Client: Which surface does this 64-residue minibinder cover on bacterial 5-formyltetrahydrofolate cyclo-ligase?

Target: MMETRLQLYNRMLSTRDELSSDFVESASKEIQKKFFILEEYRLSRRIGLYAPYQNEVRTSLIFEESDRNRKELYFPAARGVADAVKYYRIQDLKELERRENGSMEPTGKQSSLRDINTLDMIVIPGVAYDLAGARIGFGKGFYDTCLNEFCGERIALAYDFQIVSKLPHLSGKGRVDWIITEKRMIRID

Starting binder: SKRGVLTAEEMIKMGLKQIQAGKDDPENAEGQALPISYVIELVQKLLKENPEDAELKAVLASLQ

Predicted complex (target, then binder):
């Protein structure tokens, strides 16, 4: 009997919550080192990046290296009617502020993109992935909307345990182009 | 373009390509320190498993 979506989701979050801070930092470093060899990253000028929530893979090395190389970094926030997602330019991580749910987001005072397709790449977190690039995320489809509209490179950062052979029945929406873990780089179609 | 899980050899080749592209692009010359460092680390790990691999030794020497 296959694991249900909810069972998988809860198992993955429980496993992630149990990770030590030492593992999170060391694995995140390995993941980001792999990220830096992507041609897609070298060629990107405008990158969507996330601020890690809880034990999500860290992104500070990507932020620092991208800033050093004069790449523009944008972070998502829900704003306006129906919590529409916008990406805001961040030049210093201190510009991010904690929301009630604990996530770090732009305040809305920063410059925002009118069109998500101005970004060359978005770097995203997730709860689970399969080898076809299907994704289960946190929350109620925050990134699913972005991914449906986005035409650039979609890069998932994940711990290796979050990769399964096939996710429970899901739509084809929200696929990614690369999954990078501390153990593997996985090219999706 | 290959789909699926990359091998260590494929990651080394990818990294070397980015290192060379950085050398050929004056606007991105400083962005190569991290790819170089990672390729060195990966090659060193592989050499621990197969210390007599001449190709890996040559790659490591070329990155100095």
């Amino acid at each position: 009997m296959m694991e249900t979506r909810l069972q998988l989701y809860n198992r993955m979050l429980s496993t992630r919550d149990e990770l030590s801070s030492d593992f999170v930092e060391s694995a995140s470093k390995e993941i980001q080192k792999k990220f830096f060899i992507l041609e897609e990253y070298r060629l990107s000028r405008r990158i969507g990046l996330y601020a890690p929530y809880q034990n999500e893979v860290r992104t500070s090395l990507i932020f620092e290296e991208s800033d050093r190389n004069r790449k523009e970094l944008y972070f998502p926030a829900a704003r306006g009617v129906a919590d529409a997602v916008k990406y805001y330019r961040i030049q210093d991580l201190k510009e991010l502020e904690r929301r009630e749910n604990g996530s770090m987001e732009p305040t809305g005072k920063q410059s925002s993109l009118r069109d998500i397709n101005t970004l060359d790449m978005i770097v995203i977190p997730g709860v689970a992935y399969d080898l076809a690039g299907a994704r289960i995320g946190f929350g109620k489809g925050f990134y699913d909307t972005c991914l449906n509209e986005f035409c650039g490179e979609r890069i998932a950062l994940a711990y290796d345990f979050q990769i399964v052979s096939k996710l429970p029945h899901l739509s084809g929406k929200g696929r990614v182009d690369w999954i990078i873990t501390e153990k593997r780089m996985i090219r999706i179609d | 373009s290959k789909r699926g899980v990359l091998t260590a050899e494929e990651m080394i080749k990818m990294g070397l390509k980015q290192i060379q592209a950085g050398k050929d692009d004056p606007e991105n010359a400083e962005g190569q320190a991290l790819p170089i460092s990672y390729v060195i680390e990966l090659v060193q790990k592989l050499l621990k498993e197969n210390p007599e691999d001449a190709e890996l030794k040559a790659v490591l020497a070329s990155l100095q």

Consultant: Its two helices lie against a helical patch around target K33, F36, I37 and R42, while its N-terminal loop pairs with the target strand at M185 and R187. The structures are computed, and each swap's effect is deduced from how a prediction model scores the interface, with nothing measured. Swaps always name binder residues, and the parent is the best design so far.

Client: What does K2T/G4M do? K2 grazes target R187, and G4 hydrogen-bonds to it, backbone to backbone.

Consultant: This variant ranks far worse. M4 keeps that bond and T2 adds one to target D189, so the contacts don't explain the drop.

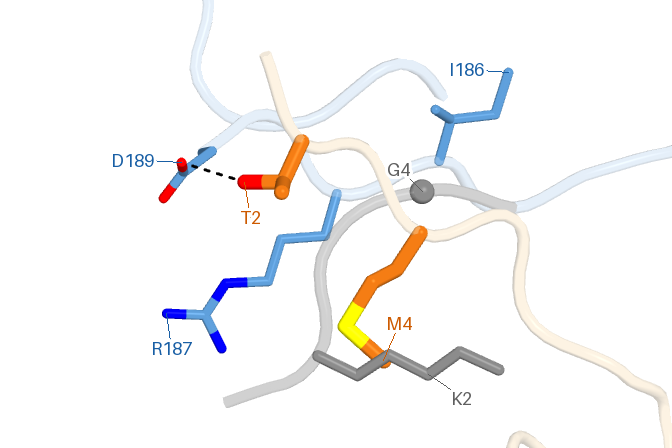
K2T/G4M beside target I186, R187 and D189, with old side chains gray, new ones orange and target residues blue. Only one of the repeated predictions is pictured each time, with dashes for its possible hydrogen bonds; the text goes by what most predictions agree on, which may be fewer bonds.

Client: And L6Q/A21L/E30R/Y38F? On the target, L6 packs against W178 and M185, A21 meets R42, E30 brushes E65 and N69, and Y38 rests on K33, K34 and I37.

Consultant: It is far inferior by the score. L21 and F38 keep their predecessors' partners, but Q6 touches only target R184, losing the backbone bond to M185. Removing leucine from a hydrophobic spot is a plausible cause.

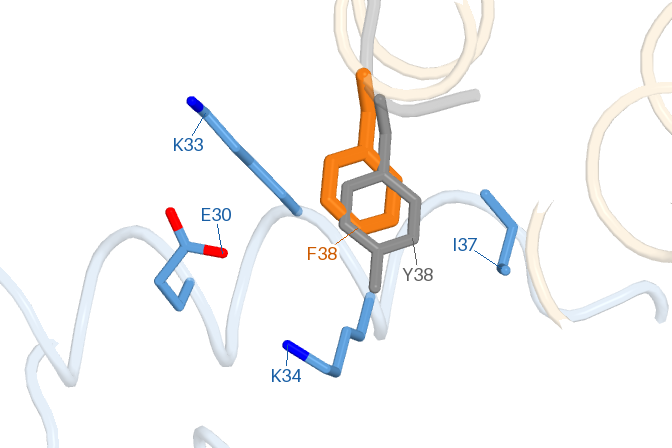
Y38F with target E30, K33, K34 and I37.

Client: How about G4Y/Q18E/Q32N? G4 pairs with the strand, Q18 packs on target I37, L38 and E39 and hydrogen-bonds to R42, and Q32 skims R42.

Consultant: That ranks much worse. Y4 retains the backbone bond and N32 has no steady contact. E18 forms a salt bridge with target R42 but sits near E39, whose like charge may offset the gain.

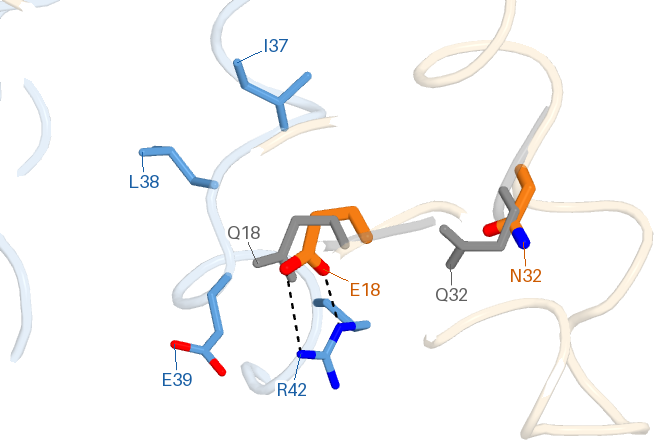
Q18E/Q32N near target I37, L38, E39 and R42.

Client: What about K2D/G4W/M11F? K2 and G4 lie by target R187, and M11 packs on M185.

Consultant: By the score it is greatly inferior, and the model cannot place the binder confidently. Two large aromatics may crowd the strand, though that is conjecture.

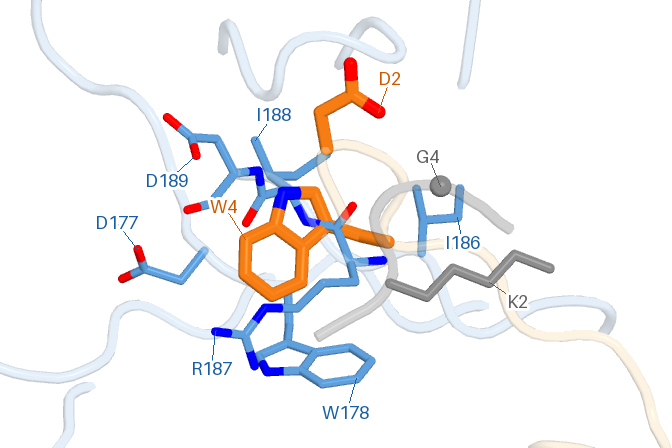
K2D/G4W overlaid on the parent's pose, near target W178, R187 and D189.

Client: Take R3W/L6F/Y38R/E41N. R3 touches target D189, L6 covers W178 and M185, Y38 lies on the helical patch, and E41 salt-bridges K33.

Consultant: It ranks far worse, with no reliable placement. Adding a positive charge and removing a negative one near target lysines could be unfavorable, but the loop changes too.

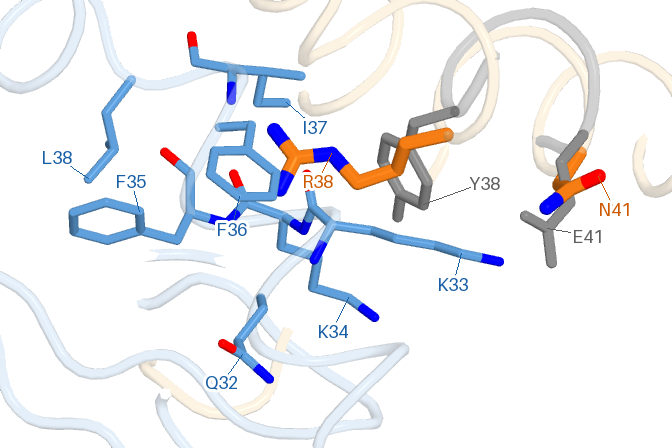
Y38R/E41N on the parent's pose, by target K33, K34 and I37.

Client: And K2Q/V5I/Y38R/E41K? K2 grazes target R187, V5 packs on R184 and I186, and Y38 and E41 both meet K33.

Consultant: The variant is far inferior by the score, its position again uncertain. Repulsion between the new basic residues and target K33 would fit, so the starting design remains the parent.

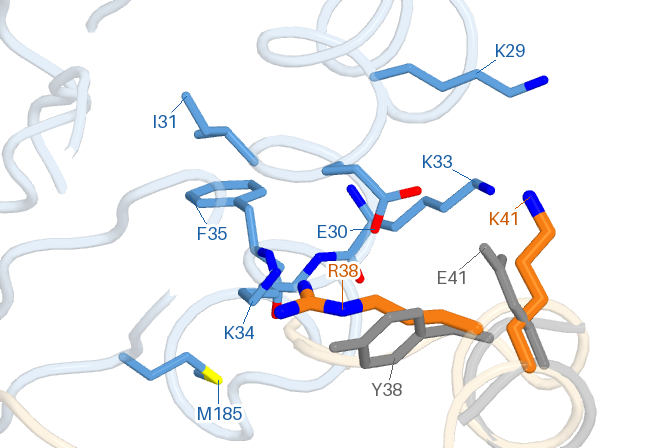
Y38R/E41K on the parent's pose, by target K29, E30, K33 and K34.

Client: What of G22L/L34G/P35T/K45E? L34 packs on target F36 and E65, P35 brushes F36 and I37, and G22 and K45 have no steady partners.

Consultant: This ranks better and becomes the parent. T35 packs on target F36 and hydrogen-bonds to E65 through side chain and backbone, the latter impossible for proline's nitrogen. L22 reaches target R42, E45 salt-bridges K33 despite nearby E30, and G34 makes little contact. Binder Q18 also gains bonds to the backbone of target F36 and L38. The added polar pairing probably helps, though no single swap can be credited.

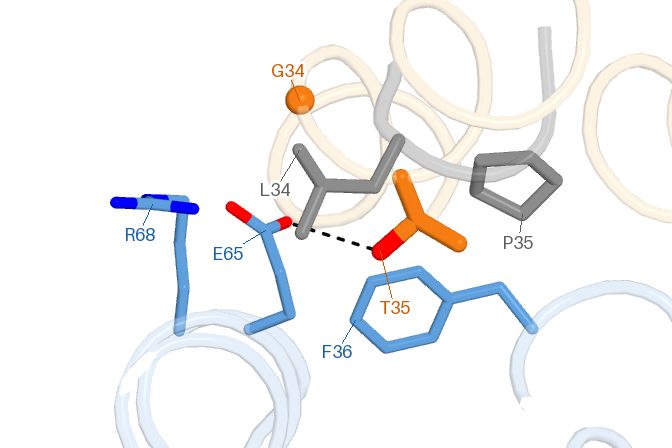
L34G/P35T by target F36, E65 and R68, with the old binder laid onto the new pose.

Client: What happens with L42Q/K48A? L42 packs on target K33, K34 and I37, while K48 has no lasting contact.

Consultant: It is superior by the score, so both swaps carry forward. Q42 keeps the same neighbors, A48 makes no steady contact, and binder M11 and Y38 lose some packing. The contacts leave this gain unexplained.

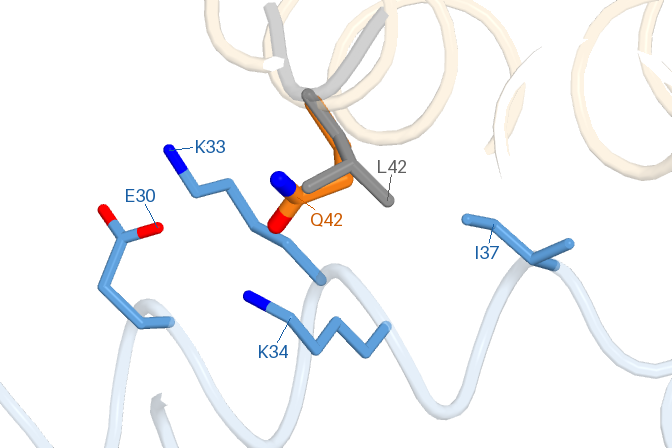
L42Q against target E30, K33, K34 and I37.

Client: And R3N/N28E? R3 packs on target D189, and N28 hydrogen-bonds to the backbone of R68.

Consultant: That one ranks worse. N3 leaves target D189, and E28 trades R68 for a salt bridge with R42. Binder Q18 loses its bonds to the target backbone, suggesting that the new bridge doesn't repay the lost anchors.

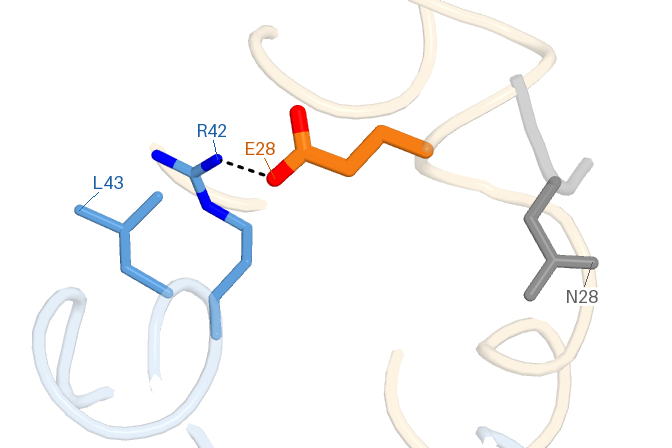
N28E near target R42 and L43, with the old binder laid onto the new pose.

Client: How does M11F/A21I/T35I/E41L fare? On the target, M11 touches M185, A21 touches R42, T35 bonds to E65, and E41 bridges K29 and K33.

Consultant: Much worse in the ranking, without a dependable pose. Isoleucine and leucine side chains cannot supply those hydrogen bonds and salt bridges, which may be the trouble.

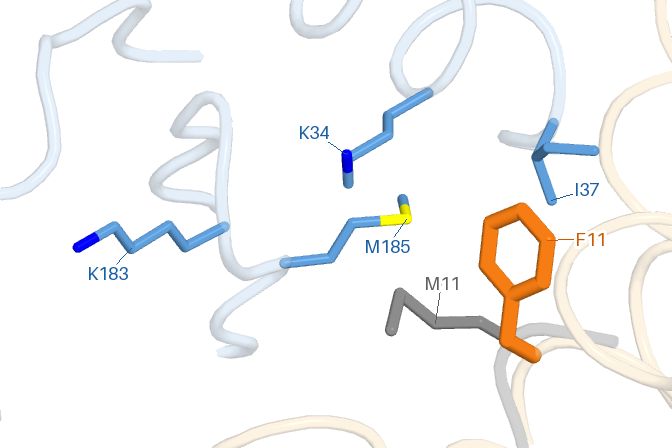
M11F with target K34, I37, K183 and M185.

Client: Consider A21D/Q42L/D53L. A21 rests on target R42, Q42 on K33, K34 and I37, and D53 has no steady partner.

Consultant: The score rates it superior, making it the parent. D21 adds a salt bridge to target R42, a likely contributor. The restored L42 keeps those three neighbors, binder M11 regains target K34 and I37, and L53 stays off the interface. Since position 42 has changed both ways in improving variants, neither residue is clearly preferred.

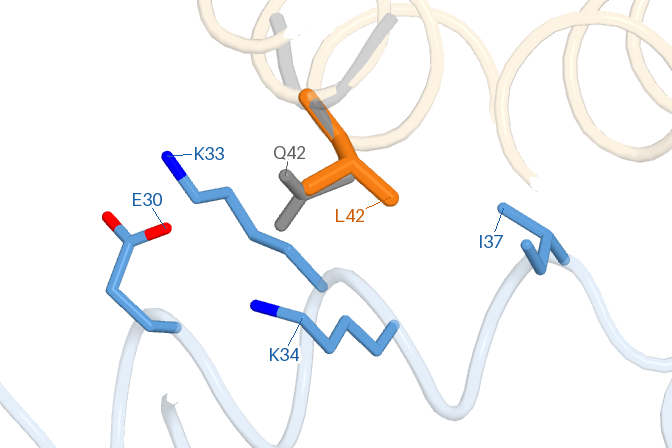
Q42L beside target E30, K33, K34 and I37.

Client: What about N28E/Y38Q/E41D/E45Y? N28 bonds to the backbone of target R68 and N69, Y38 packs on K33, F36, L61 and E65, and E41 and E45 both bridge K33.

Consultant: It ranks far worse. E28 again turns to target R42, Q38 keeps only F36, and D41 and Y45 lose steady contact. Aspartate may be too short to reach the lysines, and glutamine probably cannot replace the ring's broad packing.

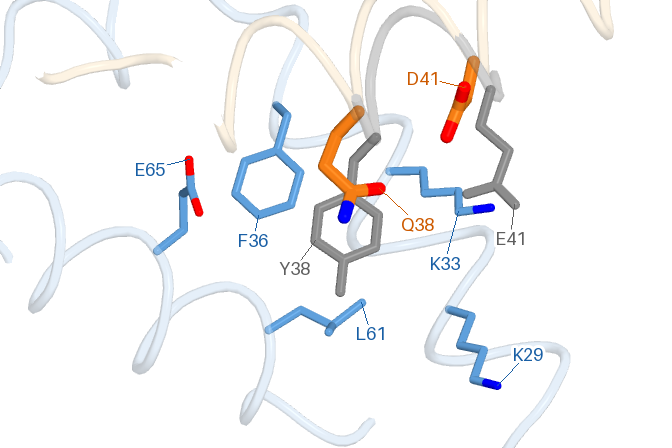
Y38Q/E41D with target K29, K33, F36, L61 and E65.

Client: And V5P/T35I? V5 packs on target R184, while T35 packs on F36 and hydrogen-bonds to E65 and N69.

Consultant: This is inferior by the score. P5 still meets target R184 and adds I186, but I35 merely skims F36 and I37. Losing threonine's hydroxyl is the likelier cause.

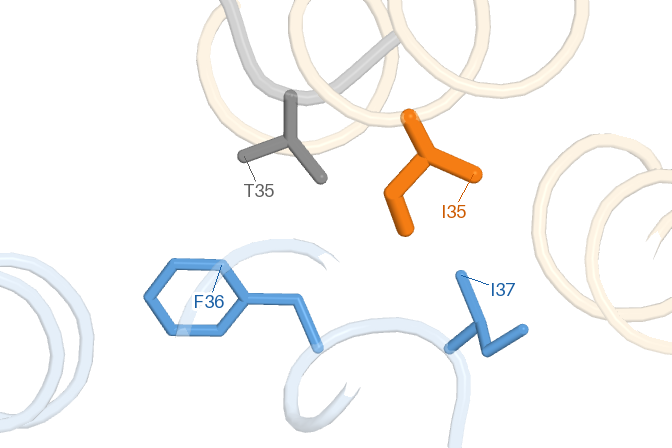
T35I by target F36 and I37, with the old binder laid onto the new pose.

Client: What does Q18N/G34Y do? Q18 bonds to target R42 and the backbone of F36 and L38, and packs on I37. G34 hardly reaches E65.

Consultant: It ranks a great deal worse. The shorter N18 keeps only the F36 bond and some packing on R42. Y34 packs on target F36, L61 and E65, while binder T35 loses its F36 packing and backbone bond to E65, so the ring may be displacing it.

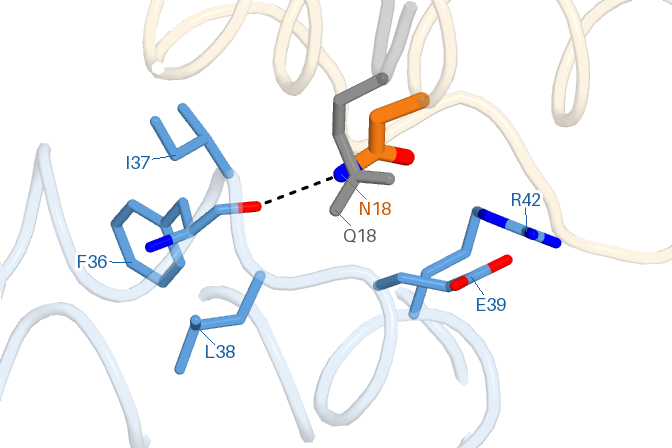
Q18N among target F36, I37, L38, E39 and R42.

Client: And M11Y/N28Q? M11 lies on target K34, I37 and M185, and N28 holds the R68 and N69 backbone.

Consultant: By the score, far inferior. Y11 gains target R184 and a bond to M185's backbone but leaves I37, and Q28 only brushes R42 and L43. Both positions seem sensitive to side-chain size.

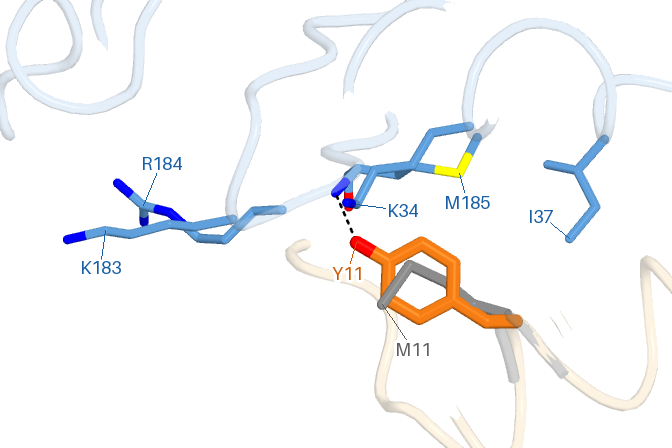
M11Y with target K34, I37, R184 and M185.

Client: How about G4M/G15D/D21E/E27W? G4 pairs with target R187, G15 grazes I37, D21 bridges R42, and E27 grazes R70.

Consultant: It ranks far worse, and no trustworthy pose emerges. Replacing two glycines near the target might cause crowding, but the cause is unresolved.

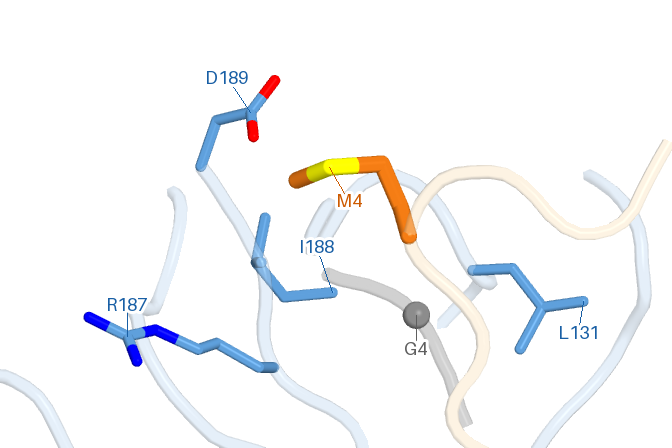
G4M on the parent's pose, near target L131, R187, I188 and D189.

Client: Which design is best overall?

Consultant: The one from A21D/Q42L/D53L. It differs from the start by A21D/G22L/L34G/P35T/K45E/K48A/D53L, ranks far better, and has a confidently predicted interface.

Final binder: SKRGVLTAEEMIKMGLKQIQDLKDDPENAEGQAGTISYVIELVQELLAENPELAELKAVLASLQ

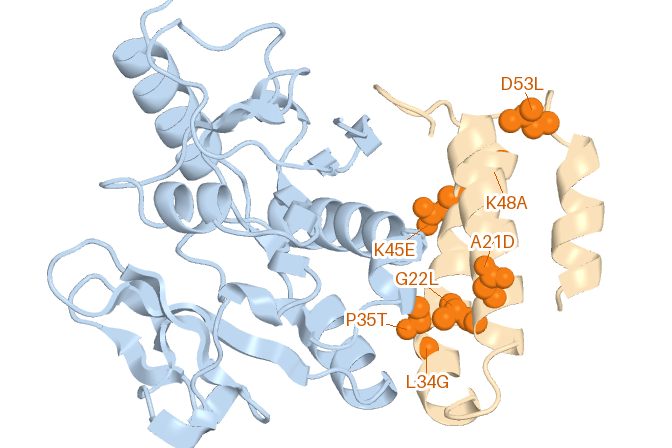
The final complex, target pale blue and binder pale orange, with side chains changed from the start as orange spheres.

Client: So what does this target want from a binder?

Consultant: The predictions favor backbone pairing with target R187 and M185 through binder G4 and L6, and hydrophobic cover for target F36 and I37 from binder M11, M14, Y38, V39 and L42. They favor precisely sized polar side chains: binder Q18 for the backbone at target F36 and L38, N28 for that at R68 and N69, and T35 for E65. Acidic partners suit the basic residues, with binder D21 facing target R42, and E41 and E45 facing K33.

They disfavor bulk at binder positions 4 and 34, aromatics at 11, positive charge at 38 and 41, and isoleucine at 35. All these swaps come in combinations, so each preference is an inference about predicted binding.